Designing a minibinder for a Gemmata DUF4274 protein

Target, a DUF4274 domain-containing protein from Gemmata (possibly just one domain): MDAARLHEWVATYNWDDGLAPVWAIAEWPRTEFATALLIYWRLGGPWLEGDAAPGNAHAVRLQAVVRERLLVGFYLRGASRYDPAAEMTRVQLHQFRKAGVPEVLLLACGPEAEPGAAPDTAG

Starting minibinder, 93 residues: QEELTEEDIEEFEEDIEELEEKLKKKFNVTEEELDSLDAENFDEIVKRIMSRLGFEPDLSAEPGQPGWMRMYRLRIALNYLLRQRRKLRRARQ

Structure prediction before any mutation:
Amino acid sequence: MDAARLHEWVATYNWDDGLAPVWAIAEWPRTEFATALLIYWRLGGPWLEGDAAPGNAHAVRLQAVVRERLLVGFYLRGASRYDPAAEMTRVQLHQFRKAGVPEVLLLACGPEAEPGAAPDTAG
Amino acid sequence: QEELTEEDIEEFEEDIEELEEKLKKKFNVTEEELDSLDAENFDEIVKRIMSRLGFEPDLSAEPGQPGWMRMYRLRIALNYLLRQRRKLRRARQ
Repeated sequence: MDAARLHEWVATYNWDDGLAPVWAIAEWPRTEFATALLIYWRLGGPWLEGDAAPGNAHAVRLQAVVRERLLVGFYLRGASRYDPAAEMTRVQLHQFRKAGVPEVLLLACGPEAEPGAAPDTAG
Repeated sequence: QEELTEEDIEEFEEDIEELEEKLKKKFNVTEEELDSLDAENFDEIVKRIMSRLGFEPDLSAEPGQPGWMRMYRLRIALNYLLRQRRKLRRARQ
């Protein structure tokens, strides 16, 4: 399965079916950064606070693993695209920045949305 | 020792208002539920909302059960709302 298919699969997956496939994706070294960032935000993103556990320790643990891997550069940057701006308002983004949430978790990743764009047109 | 300005207080107020609007729109939370929400009635309110959304109101639902993800996200949003309200209340003292 290529990375674009994996990203789309995660984006349309019914998470009521369980977390096991999401764990497998989060642990796979070929999962792209954008897919992992989507997983992080689906699991609550920066709205989740450590001492305010929302009642499912398994999901909170998965989110923490994905967050750490995003921060240490475990996932490759690739063609998949994800923009967290759909999850928050401008005020919420400002609040997350002031709370110290790393920028890499808040910014869009992947190529700009371009109809028919070819990769690496500069080189 | 973080200093909170009047501008910071206004930002907390706006953040809370936008979160409340999203809760009403995405989770069908009522104004009464938002106004009465506290740590003591949190679970009761979650169960009421989940039932209204058509799911069994089971707080012990695990991944793999209907409504689990909706409840997980609802609880995160409501808990965040409570935290932001506490920060605002403290900033106004």

The binder covers two neighbouring areas of the target. Its helix 1 runs along target T89, V91, Q92, H94, Q95 and K98, making largely polar contacts. Its helix 4 and the preceding loop cover a more hydrophobic surface that includes target W15, L19, L43, W47, L48 and A59, with D16 accepting backbone hydrogen bonds.

All structures here, and every gain, loss or tie in binding, are computational estimates rather than measurements. Each round changes the reference, meaning the best design so far, and is compared with it. Changes always refer to binder residues.

1. If we introduce M50→F/Y72→W/R83→L, what we see is much looser predicted binding. In the reference, Y72 on helix 4 lies against target L43, N56 and A59 and hydrogen-bonds to the L43 backbone. R83, further along, forms a salt bridge with target D51, while M50 on helix 3 has no stable contact. The variant cannot be placed reliably on the target, so there are no new contacts to inspect. Leucine cannot keep a salt bridge and tryptophan needs extra room, but we cannot single out either as the cause.

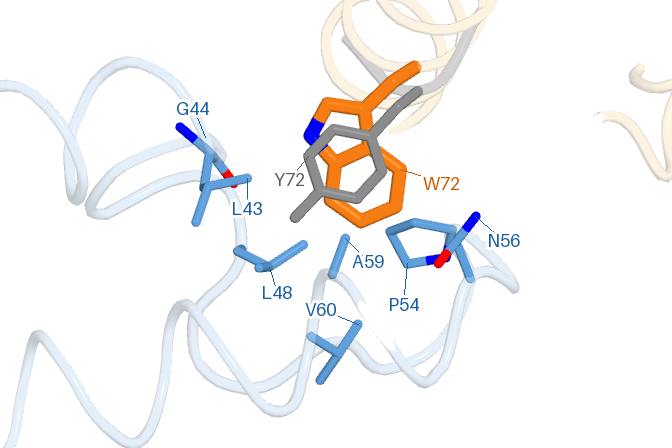
Y72→W near target L43, L48, N56 and A59, with the old side chain in gray, the new one in orange and target residues in blue. Throughout, dashed lines are the polar contacts of just the one model drawn; some don't hold up in repeat predictions, and the text doesn't count them.

2. Predicted affinity after Y72→M: sharply reduced. Methionine touches target L43 and L48 but gives up N56, A59 and the backbone hydrogen bond. The binder shifts, picking up a few contacts elsewhere while its D8 and E11 lose their salt bridges to target K98. A flexible hydrophobic chain seems a poor substitute for a flat ring here.

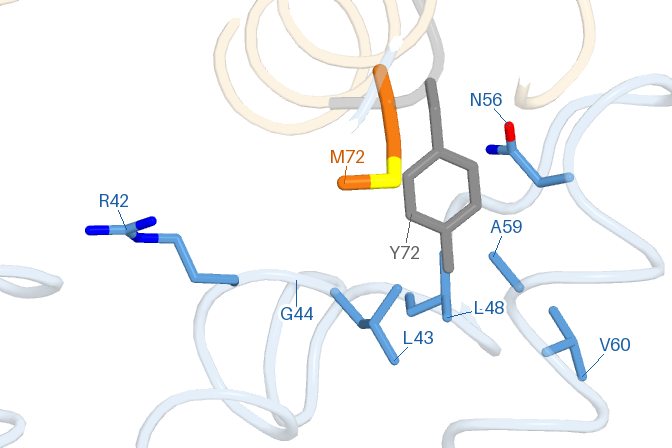
Y72→M with target L43, L48, N56 and A59.

3. If E14→R is made, binding is likely to be poorer. E14 on helix 1 rests against target V91, whereas arginine finds no lasting contact. Binder E11 also loses its hydrogen bond to target Q95 and its salt bridge to K98. Reversing the charge may unsettle this acidic stretch of helix, or the lost V91 packing may be what matters.

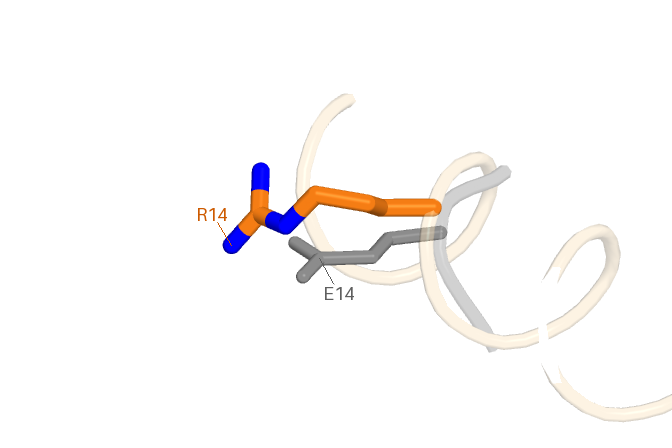
E14→R, with the old binder laid onto the new pose and no target residue near enough to draw.

4. With K22→Q applied, binding is presumably enhanced. The lysine on helix 1 has no persistent partner, but glutamine hydrogen-bonds to target Q92. Two amides pair well because each can both donate and accept. That probably explains the gain, which comes despite binder E11 losing its hydrogen bond to target Q95. This variant becomes the reference.

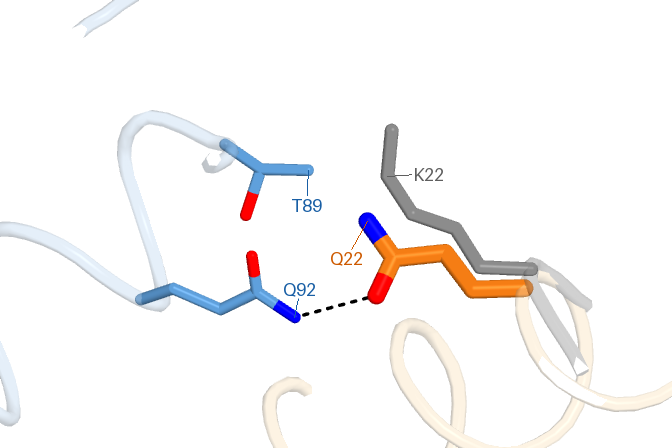
K22→Q beside target T89 and Q92.

5. Computed verdict for Y72→W alone: strongly affinity-reducing. Tryptophan keeps target N56 and A59 and reaches L48, A53 and V60, and binder R75 picks up target P54. However, both the packing and the hydrogen bond with target L43 disappear. The larger ring apparently sits differently in the pocket, and touching more residues does not amount to a better fit.

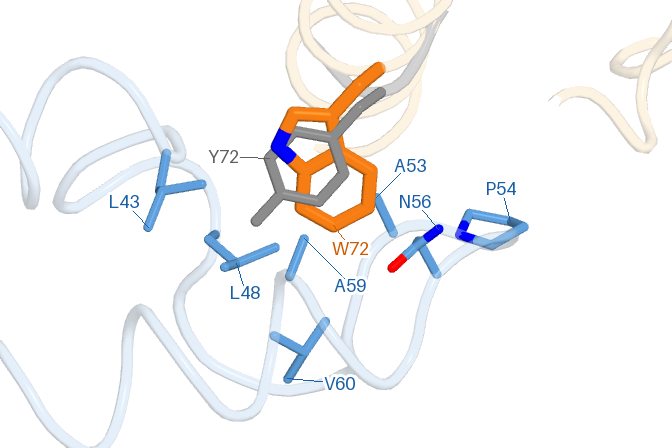
Y72→W among target L43, L48, A53, N56, A59 and V60.

6. For the E14→Y variant, the predicted affinity declines. Like arginine, tyrosine fails to hold the contact with target V91, and binder E11 stops packing against target H94. Since a neutral replacement also costs something, added positive charge cannot be the whole explanation at this position. Glutamate's size, its negative charge or both seem to suit it.

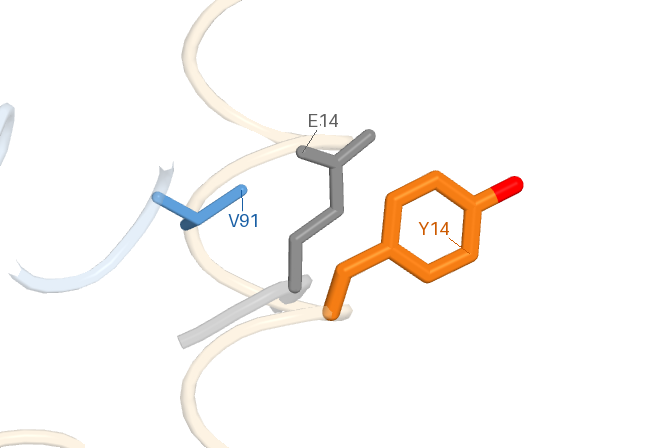
E14→Y near target V91.

7. Introduce A77→K and we get tighter modelled binding. Alanine on helix 4 makes no regular contact with the target, while lysine reaches W47. Binder E18 also gains packing against target Q92. Lysine's methylene chain can lie against an aromatic ring while leaving the charged tip in water, which is a plausible source of the benefit. K77 joins Q22 in the reference.

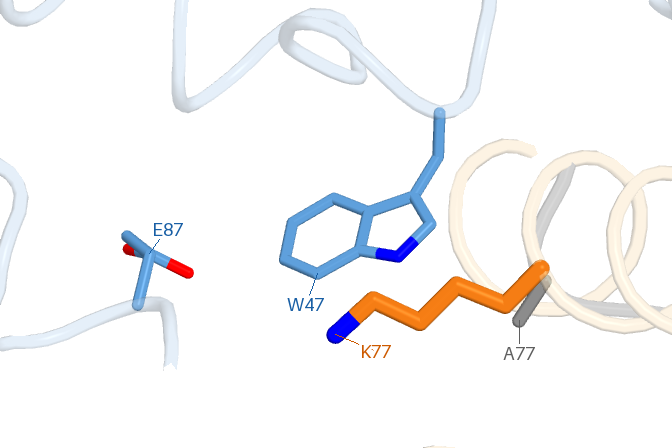
A77→K with target W47 and E87.

8. Expected affinity after D15→N: essentially unchanged. Aspartate and asparagine at this helix 1 position both pack against target Q95. They are nearly the same shape, so this contact appears not to need the charge. The reference keeps D15 after this round.

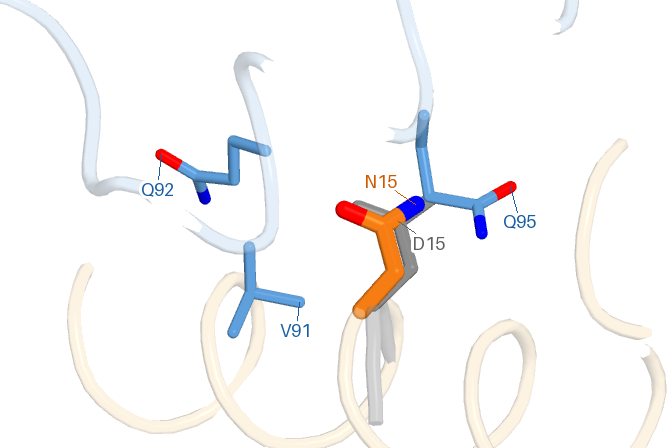
D15→N beside target V91, Q92 and Q95.

9. If D38→S is made, binding is likely to be comparable. This loop position has no sustained target contact with either side chain. Binder R75 gains packing on target P54, but with no evident benefit, and the change is not kept.

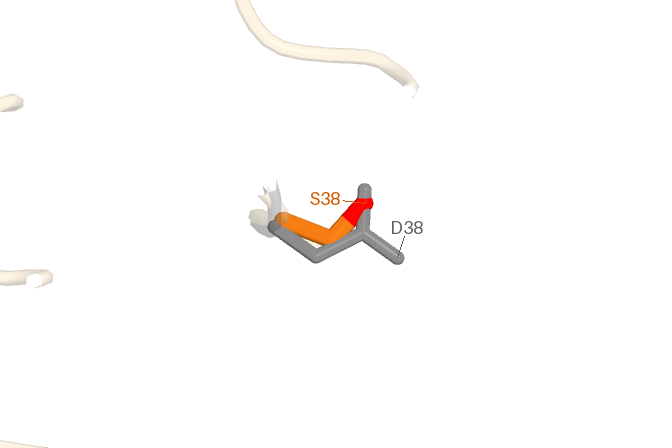
D38→S, with no target residue close enough to draw.

10. With E40→D applied, binding is presumably maintained. The change shortens a loop side chain by one methylene and preserves its charge. Neither version engages the target, which fits the neutral result. The reference stays as it is.

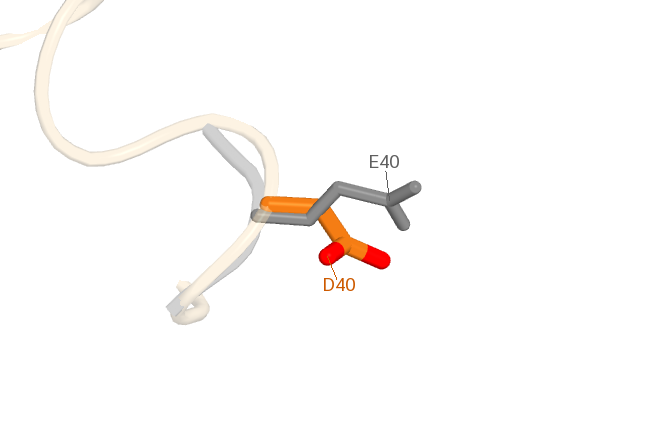
E40→D, with no target residue within drawing range.

11. Computed verdict for F12→L/D15→N/M69→Y: affinity-enhancing. On helix 1, position 12 only grazes target Q95 before and after, and N15 packs on Q95 as D15 does. On helix 4, Y69 keeps methionine's packing on target W15 and R42 and the backbone hydrogen bond to D16, then adds a hydrogen bond to the R42 backbone. Binder E18 loses its contact with target Q92, and binder N79 its hydrogen bond to target D51. Y69 is an attractive explanation, since tyrosine offers both a packing surface and a hydroxyl, and D15→N is neutral alone. Still, nothing separates its effect from that of F12→L or of the combination. All three changes enter the reference.

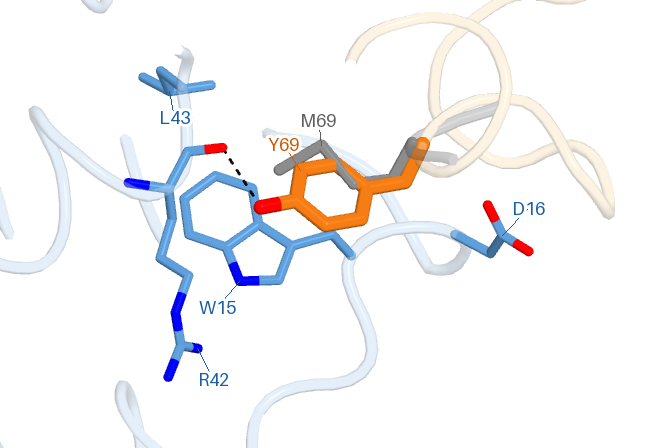
M69→Y with target W15, D16, R42 and L43.

12. For the L12→V/R75→I/I76→S variant, the predicted affinity declines steeply. I76 on helix 4 packs against target W47 and L48, which the small, polar serine hardly reaches. I75 touches target P54 where arginine has no stable contact, and V12 loses the faint contact with target Q95. The binder moves, and its E11 lets go of target H94 and K98. Losing hydrophobic bulk at 76 is a reasonable suspect, though the three changes are only seen together.

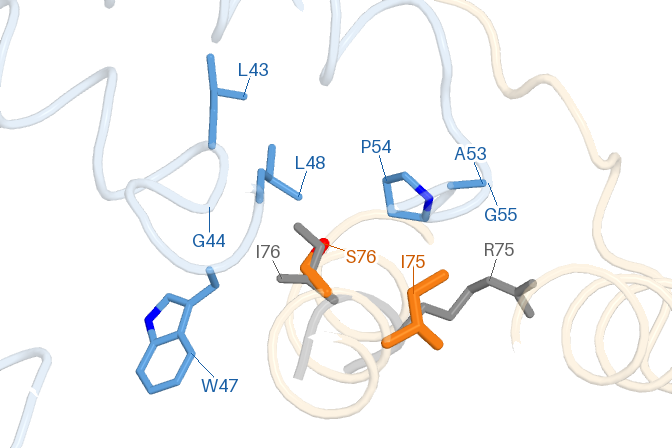
I76→S and R75→I near target W47, L48 and P54.

13. If we introduce E18→R/G67→P/Y69→Q, the model gives far looser binding. In the reference, E18 packs on target T89 and V91, the backbone of loop residue G67 hydrogen-bonds to target D16, and Y69 engages target W15, D16 and R42. No trustworthy complex emerges for the variant. Proline has no backbone NH to donate and restricts the loop, glutamine removes the ring at 69, and arginine reverses a charge on helix 1. Any of these could contribute.

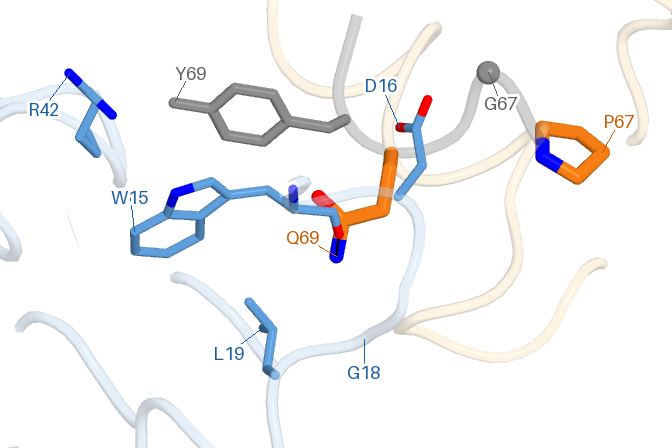
Y69→Q and G67→P near target W15, D16 and R42.

14. Predicted affinity after Y72→F: about the same. Phenylalanine retains the packing on target L43, N56 and A59, although it has no hydroxyl to bond with the L43 backbone. That hydrogen bond therefore looks dispensable. Taken with the methionine and tryptophan results, this suggests that the pocket mainly selects for the shape of a single six-membered ring. The reference keeps Y72.

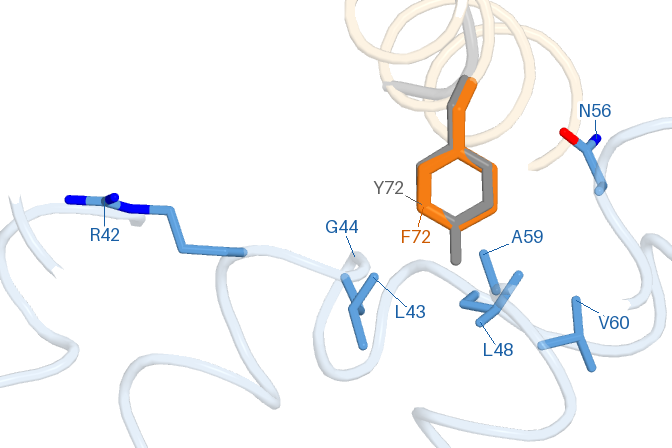
Y72→F with target L43, N56 and A59.

15. If Y69→M/Y72→W/R73→Q is made, binding is likely to be poorer. M69 keeps target W15 and D16 but loses R42. Q73 trades arginine's salt bridge with target E87 for a hydrogen bond to the R42 backbone. This time W72 holds on to target L43, hydrogen bond included, along with N56 and A59, and also reaches L48, P54 and V60. The predicted drop is smaller than for Y72→W alone, but the reference differs too, so we cannot apportion it. Keeping L43 is evidently not enough to make this combination match the reference.

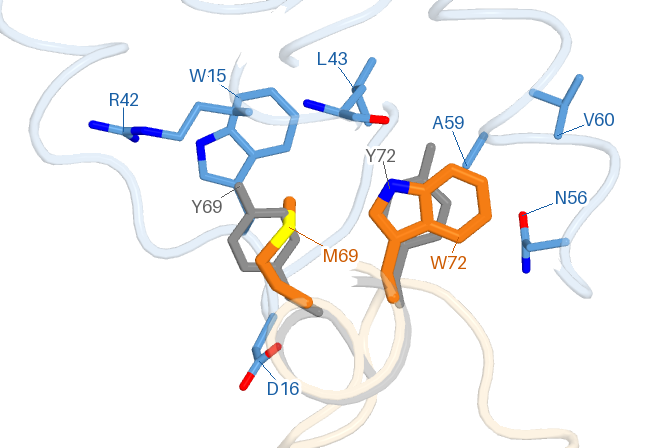
Y72→W and Y69→M with target W15, D16, R42, L43, N56 and A59.

16. With F55→Y applied, binding is presumably maintained. Both rings at this loop position only brush target D16, and the added hydroxyl gains no hydrogen bond to the target. The change is not adopted.

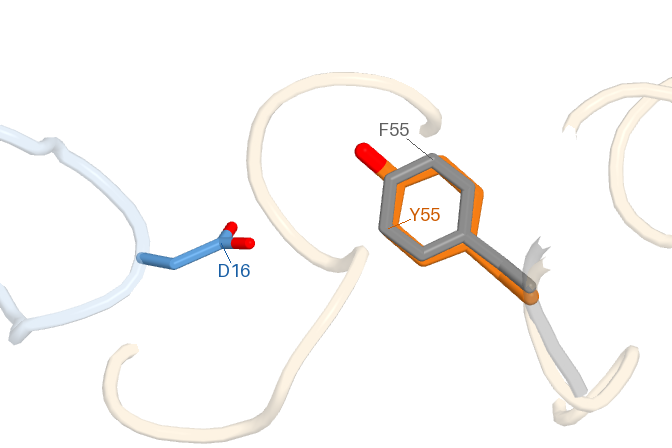
F55→Y near target D16.

The best design overall comes from round 11 and carries F12→L/D15→N/K22→Q/M69→Y/A77→K. It is predicted to bind far better than the starting design, with a confidently modelled interface.

Final sequence: QEELTEEDIEELEENIEELEEQLKKKFNVTEEELDSLDAENFDEIVKRIMSRLGFEPDLSAEPGQPGWYRMYRLRIKLNYLLRQRRKLRRARQ

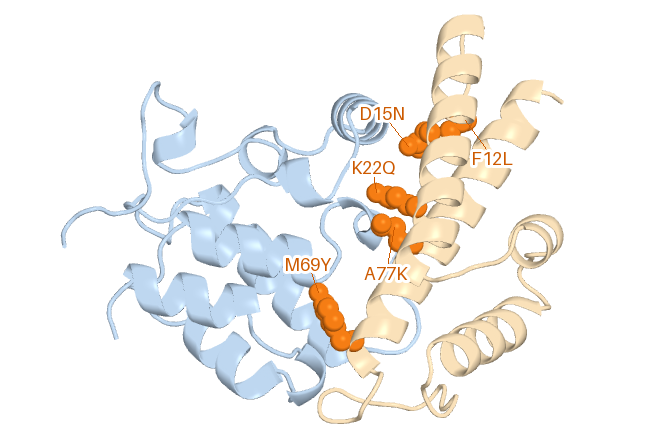
The final complex, with the target in pale blue, the binder in pale orange and side chains that differ from the start as orange spheres.

For this target, the predictions favor a closely fitted helix 4. Binder position 72 wants tyrosine or phenylalanine against target L43, N56 and A59, and position 77 benefits from lysine lying on target W47. The best design also has Y69 against target W15 and R42, hydrophobic I76 on W47 and L48, and R73 paired with E87, although those positions are only varied in combinations. Binder W68 and Y80, never varied, add aromatic packing, while the backbone at 64 and 67 to 69 holds target D16.

On helix 1, the predictions favor glutamate at 14 beside target V91 and glutamine at 22 for target Q92. Either aspartate or asparagine serves at 15, and the best design keeps acidic D8 and E11 facing target K98. Avoid methionine or tryptophan at 72 and arginine or tyrosine at 14. Be wary, on less direct evidence, of proline at 67, a small polar residue at 76, or removing the arginines at 73 and 83. The changes tried at loop positions 38, 40 and 55 offer no predicted gain.